# Mutating a nanobody against ribosomal silencing factor RsfS

The target was ribosomal silencing factor RsfS from an unclassified Sulfurovum.

Target sequence: METKLELIKKILDEKKAEDIESVDLSNIDYIAQKVVIASSLGGKHTDALYIHLKEALREHGEKFVATDETEDWIVADLGDIMIHIMTPQYRKIYTIEKFLEELKQSKREFI

Starting nanobody, numbered sequentially rather than by an antibody scheme: QVQLQESGGGLVQPGGSLRLSCAASGTIYPMILAGWYRQAPGKERELVASIYTKLAIHYAESVEGRFTISRDNVKNTLYLQMNSLKPEDTAMYYCRDYATESWGQGTQVTVSS

Computed backbone of the complex, before any changes:
Amino acid sequence: METKLELIKKILDEKKAEDIESVDLSNIDYIAQKVVIASSLGGKHTDALYIHLKEALREHGEKFVATDETEDWIVADLGDIMIHIMTPQYRKIYTIEKFLEELKQSKREFI
Amino acid sequence: QVQLQESGGGLVQPGGSLRLSCAASGTIYPMILAGWYRQAPGKERELVASIYTKLAIHYAESVEGRFTISRDNVKNTLYLQMNSLKPEDTAMYYCRDYATESWGQGTQVTVSS
Repeated sequence: METKLELIKKILDEKKAEDIESVDLSNIDYIAQKVVIASSLGGKHTDALYIHLKEALREHGEKFVATDETEDWIVADLGDIMIHIMTPQYRKIYTIEKFLEELKQSKREFI
Repeated sequence: QVQLQESGGGLVQPGGSLRLSCAASGTIYPMILAGWYRQAPGKERELVASIYTKLAIHYAESVEGRFTISRDNVKNTLYLQMNSLKPEDTAMYYCRDYATESWGQGTQVTVSS
């Protein structure tokens, strides 16, 4: 059976998102178990990726519990998986991977 | 060059409250990826709370329910509301902006009777 993570990455890839990455946080005490990060080609593509992802997930019985939508950066919370769709400019400025790495390092000290 | 300045620390009795502020200057980018750390004497620096976007807020177990992180993007200021303070919350508190990899210089919080 295809996992929810695999479905998300497949949809993003099919809709031409770039640099699709995922980070597994299941070994630390954090609100999301996994984070997916993908680059859009620009603001309109950012919105289009989100709309396609939302529709496809709904067809599989999944609904976002919350979203934070801007032209250059959409964050969508699926509960266990947090999804970031960002323009390349915003992805360079806000390096989610560095943030998650520091978080894993800090949380490991508490576990 | 980005600079982070914490304020709002002080001496407070157990059960009291403090509100920490961290103002960023030298950047036009809001502190969207940010957090508060603390370090007590003789201990390692530990994460207290983090925020990335308004959706992803995380707290250390020891402070959950008592502390609230928030952000004002217009003022480019990060806040930590600390309620029901305990002696074990005594520490130097540091602001972290992950995007610029910046630390503030810290503000001391002392909880004692």

All structures and outcomes here came from computational prediction, and nothing was measured at the bench.

Trial 1. P30L, in the binder's CDR1, ranked lower than the starting design. P30 had made a backbone hydrogen bond to target Y94, and the leucine variant could not be placed on the target with confidence. Proline restricts the backbone, so it may have held the loop in a shape suited to that bond. The starting design remained the current lead.

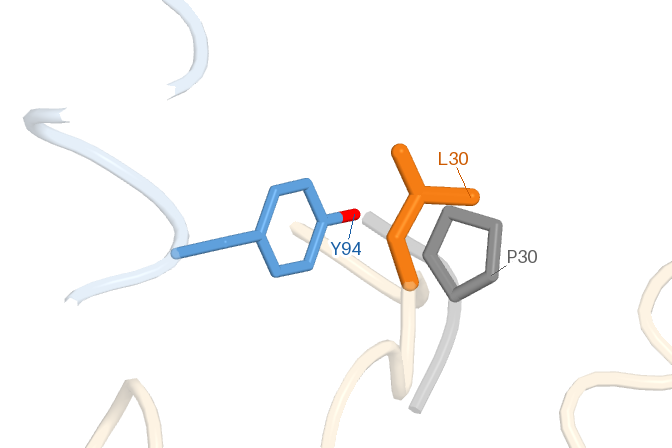
P30L overlaid on the earlier pose, with the old side chain in gray, the new one in orange and target Y94 in blue. In every panel, a dashed line is a polar contact in that particular model; a bond that most other predictions lack is treated as absent in the text.

Trial 2. L55S, in CDR2, was predicted to impair binding. The leucine had rested against target strand residues A66, T67, D68 and V75, whereas the serine variant gave no reliable pose. A small polar side chain probably could not cover that surface, and L55 was kept.

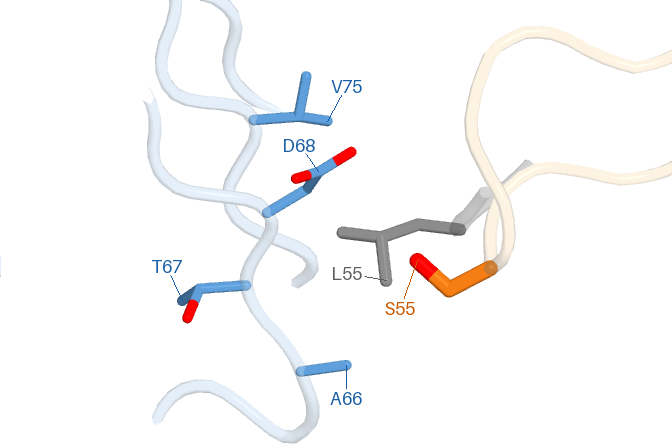
L55S superimposed on the earlier pose, beside target A66, T67, D68 and V75.

Trial 3. L55E ranked far lower than the current lead. Again no dependable binding mode emerged, so the explanation rested on the leucine's old surroundings. Glutamate would give up hydrophobic contact with target A66 and V75 and also bring a negative charge near target D68, which might explain why it cost more than serine.

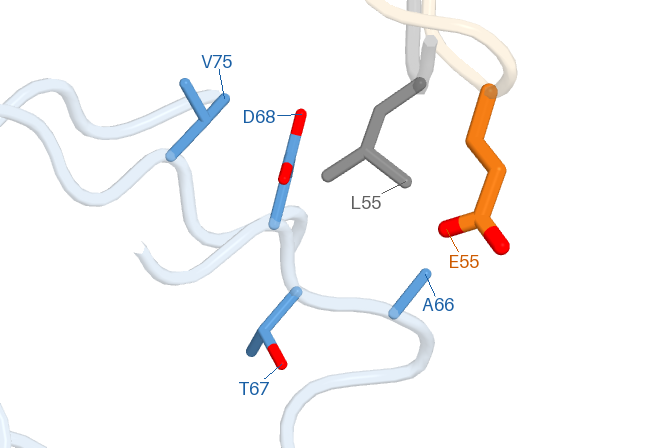
L55E laid onto the earlier pose, with target A66, T67, D68 and V75.

Trial 4. With Y52R, also in CDR2, the nanobody was predicted to bind more weakly. The tyrosine had lain against target Y30, H84 and F99, while the arginine variant's placement was uncertain. This largely aromatic patch probably offered little to compensate for burying a charge.

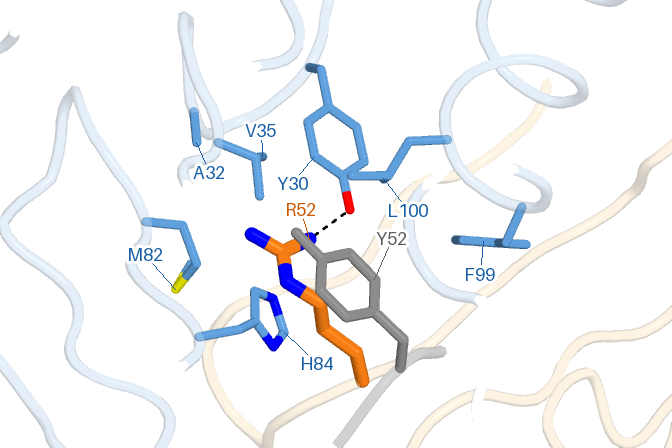
Y52R among target residues including Y30, M82, H84 and F99.

Trial 5. H58R left the ranking about where it was. In CDR2, the histidine had hydrogen-bonded to target K107 and the backbone of target D29, and touched target Y30 and K107. Arginine lay against target Y30 and F110 without those bonds, and binder S50 lost its contact with target F99. One set of interactions seemed to substitute for the other, and the current lead kept H58.

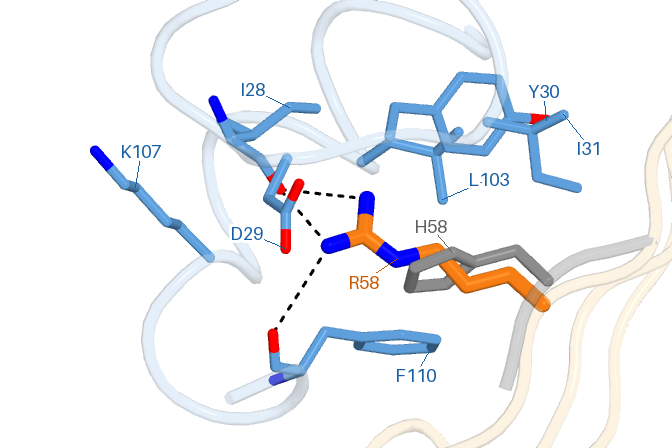
H58R with target residues including D29, Y30, K107 and F110.

Trial 6. S50G made no appreciable difference to predicted binding. The CDR2 serine had touched target F99, and glycine made no consistent contact with the target. That small contact apparently contributed little, and the mutation was not carried forward.

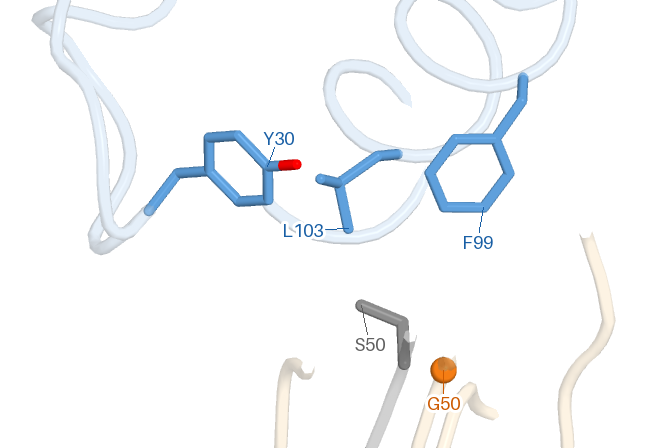
S50G near target Y30, F99 and L103.

Trial 7. T53V ranked about level with the current lead. Valine is close to threonine in shape, and it sat against the same target residues, W73 and V75, while binder Y52 picked up a contact with target M82. The hydroxyl at this CDR2 position seemed dispensable, but replacing it brought no advantage, so T53 stayed.

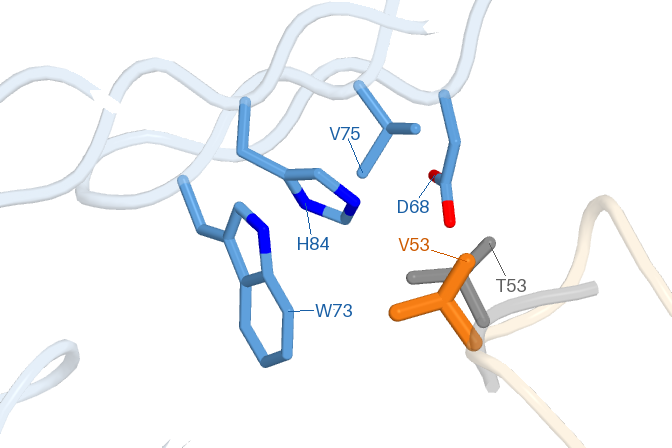
T53V beside target D68, W73, V75 and H84.

Trial 8. Y29S, in CDR1, was predicted to weaken binding and was set aside. The tyrosine had leaned on I93 in a target helix, and with serine the complex had no well-defined pose. The position probably needed more nonpolar surface than serine could supply.

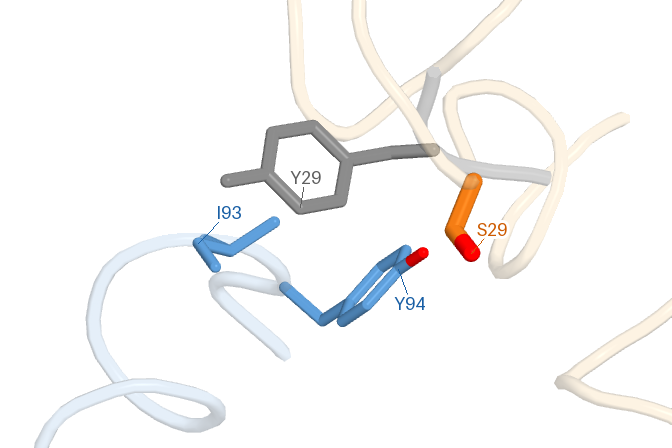
Y29S overlaid on the earlier pose, next to target I93 and Y94.

Trial 9. Y52K was predicted to impair binding severely. The tyrosine's contacts with target Y30, H84 and F99 gave way to an arrangement too uncertain to interpret. Together with the arginine result, this suggested that the patch disfavored positive charge, although the contacts did not explain why lysine fared worse.

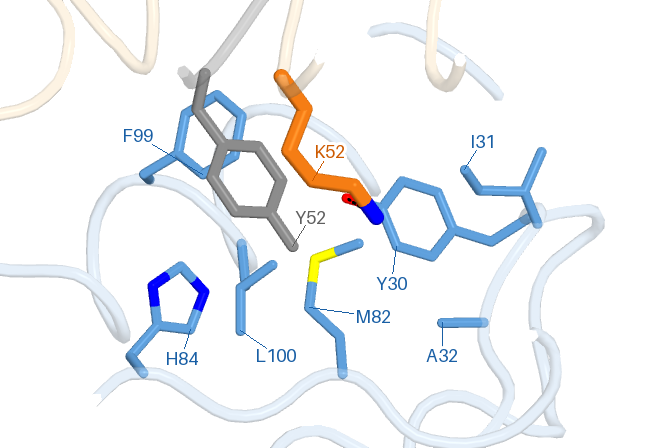
Y52K with target residues including Y30, M82, H84 and F99.

Trial 10. T53G ranked much the same as the current lead. Glycine gave up the threonine's packing against target W73 and V75 and only grazed target D68, but neighboring binder K54 gained a backbone hydrogen bond to that aspartate. Either the new bond offset the loss or the side chain had mattered little. Threonine was again retained.

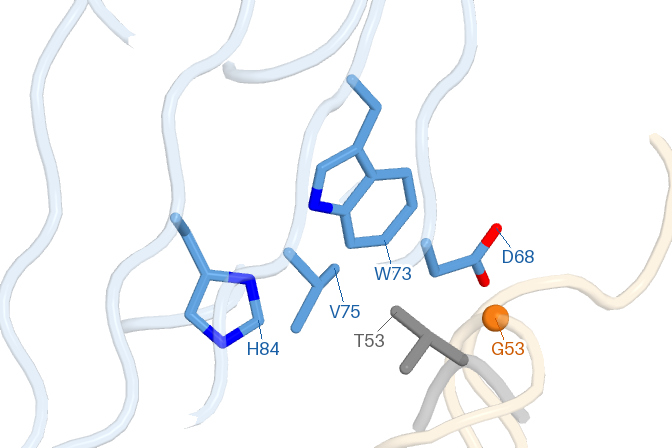
T53G alongside target D68, W73, V75 and H84.

Trial 11. Y29W ranked higher and became the current lead. Where tyrosine had contacted only target I93, tryptophan spread across target Q89, Y90, I93 and Y94, and binder L33 gained a contact with target W73. A more hydrophobic side chain plausibly suited this stretch of helix and adjoining loop, with its isoleucine and two tyrosine rings.

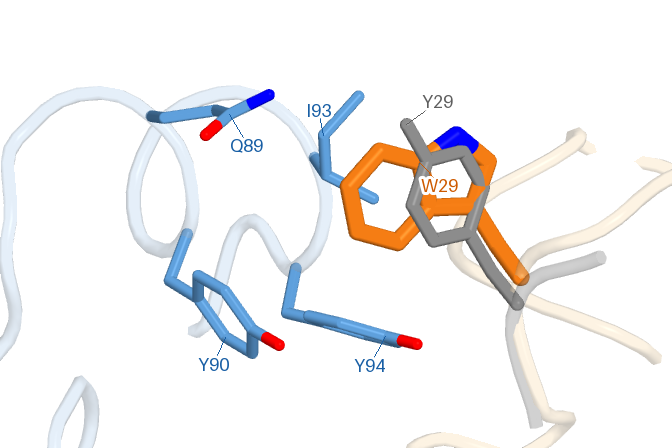
Y29W against target Q89, Y90, I93 and Y94.

Trial 12. Adding Y52A gave a design predicted to bind more tightly, and it was carried forward with Y29W. In the preceding lead, Y52 had contacted target Y30, H84, I96 and F99, of which alanine kept only F99. Binder H58, meanwhile, settled against target D29 and recovered the hydrogen bond to its backbone seen in the starting design. Removing the ring may have let CDR2 seat more comfortably. It also implied that arginine and lysine had suffered from their charge or length rather than from the absence of tyrosine.

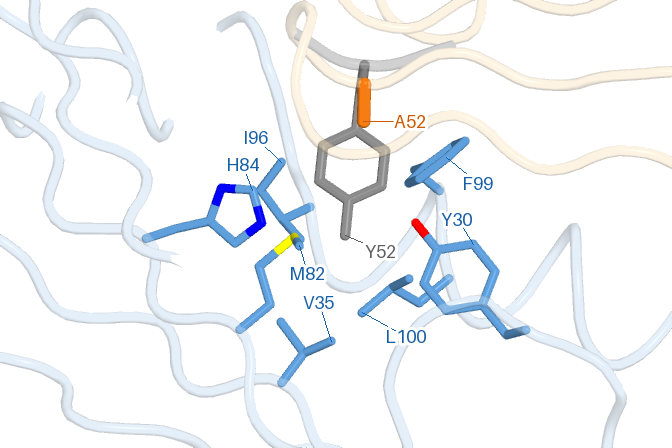
Y52A surrounded by target residues including Y30, H84, I96 and F99.

Trial 13. A99H, in CDR3, left predicted binding essentially unchanged. Histidine preserved the alanine's contact with target Y94 and also reached target I93. The extra contact brought no evident benefit, so the current lead kept alanine.

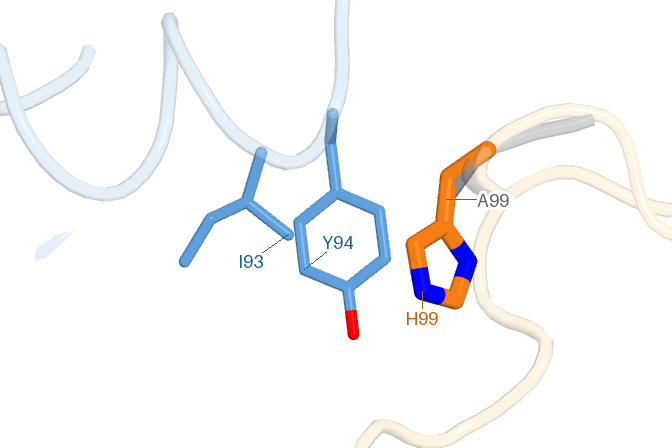
A99H next to target I93 and Y94.

Trial 14. W29I ranked on a par with the current lead. Of the tryptophan's partners, target Q89, Y90, I93 and Y94, isoleucine retained only Y94. Binder T53 gained a hydrogen bond to target D68, and binder L33 lost touch with target W73. Set beside the serine result, this suggested that hydrophobic character mattered more here than breadth of contact, though the new bond may have compensated. W29 stayed.

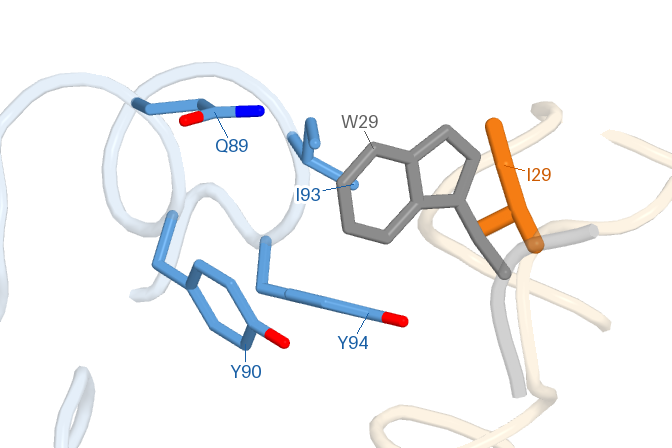
W29I with target Q89, Y90, I93 and Y94.

Trial 15. The ranking hardly moved with I57V, in CDR2. Both isoleucine and valine merely brushed target I31, so trimming a carbon at the edge of the interface presumably disturbed little. The mutation was not adopted.

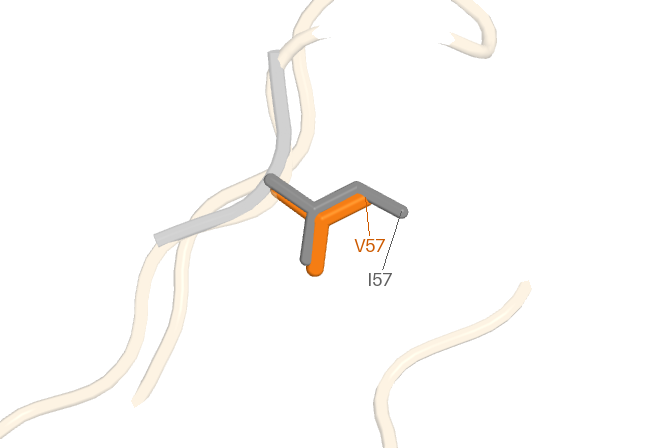
I57V, with no target residue near enough to be drawn.

Trial 16. I32L, in CDR1, ranked far higher and joined Y29W/Y52A in the current lead. Leucine lay against target W73 and Y94, just as isoleucine had, and the differences appeared elsewhere. Binder L33 exchanged target W73 for T95, binder T53 gained a hydrogen bond to target D68, and binder H58 reached target I31. Binder L47 and A52 lost their contacts with target L103 and F99, respectively. Moving the side-chain branch away from the backbone may have improved the fit against the aromatic rings and let the interface resettle, but the contacts alone did not explain so large a gain.

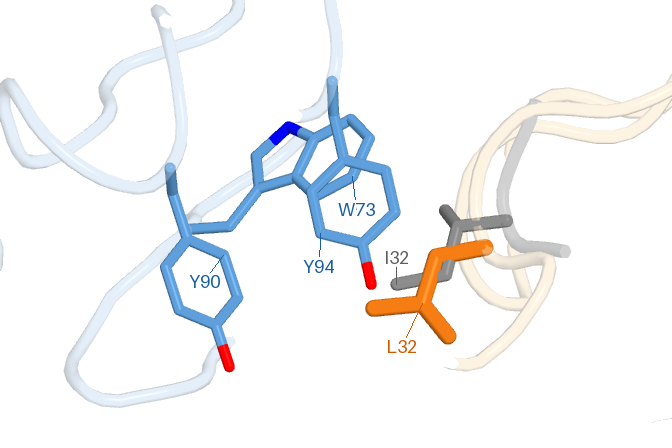
I32L beside target W73, Y90 and Y94.

Trial 17. A99V was predicted to bind more weakly than the current lead and was dropped. Valine still touched target Y94, but binder W29 lost target Q89, binder L33 lost target T95, and the binder's framework residue E61 lost a backbone hydrogen bond to target D29. Binder L47 did regain its contact with target L103. Since the larger histidine had been tolerated, albeit before I32L, branching next to the backbone seemed a likelier cause than size alone.

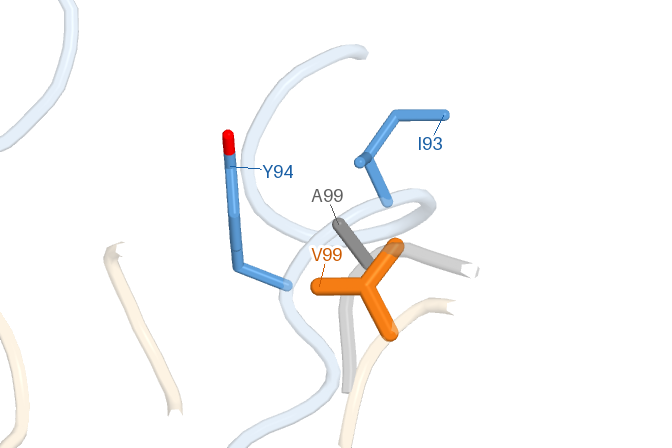
A99V near target I93 and Y94.

The best design overall was Y29W/I32L/Y52A, which ranked far higher than the starting nanobody and had a confidently predicted interface.

Final sequence: QVQLQESGGGLVQPGGSLRLSCAASGTIWPMLLAGWYRQAPGKERELVASIATKLAIHYAESVEGRFTISRDNVKNTLYLQMNSLKPEDTAMYYCRDYATESWGQGTQVTVSS

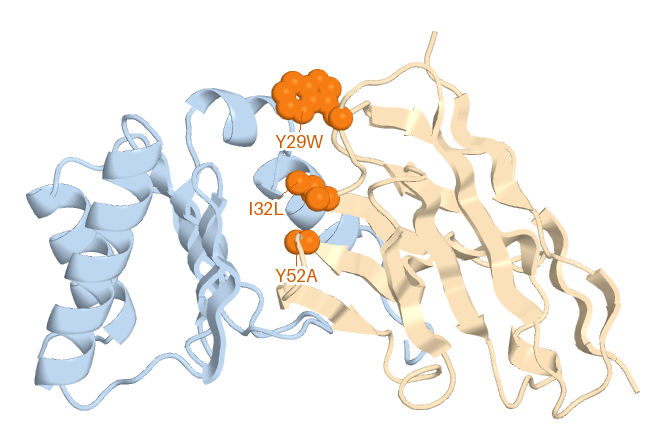
The whole final complex, with the target in pale blue, the binder in pale orange and the side chains of Y29W/I32L/Y52A as orange spheres.

Taken together, the predictions favored a hydrophobic CDR1 gathered around target Y94. On the binder, that meant tryptophan or isoleucine at 29, proline at 30 and, above all, leucine rather than isoleucine at 32, against target W73 and Y94. In CDR2 they favored a small residue, alanine, at 52, and leucine at 55 over target A66, T67, D68 and V75. Binder L33 and Y98 also packed against target F99, and binder R96 formed a salt bridge with target E102, but these positions were never mutated, so their importance went untested.

Binder positions 50, 53, 57 and 58 accepted the substitutions tried without gaining from them, and position 99 accepted alanine or histidine. The changes to avoid in the binder, on these predictions, were serine at 29, leucine at 30, a long positively charged side chain at 52, a small polar or especially an acidic one at 55, and valine at 99. Well-fitting nonpolar side chains appeared to serve this target better than simply adding contacts.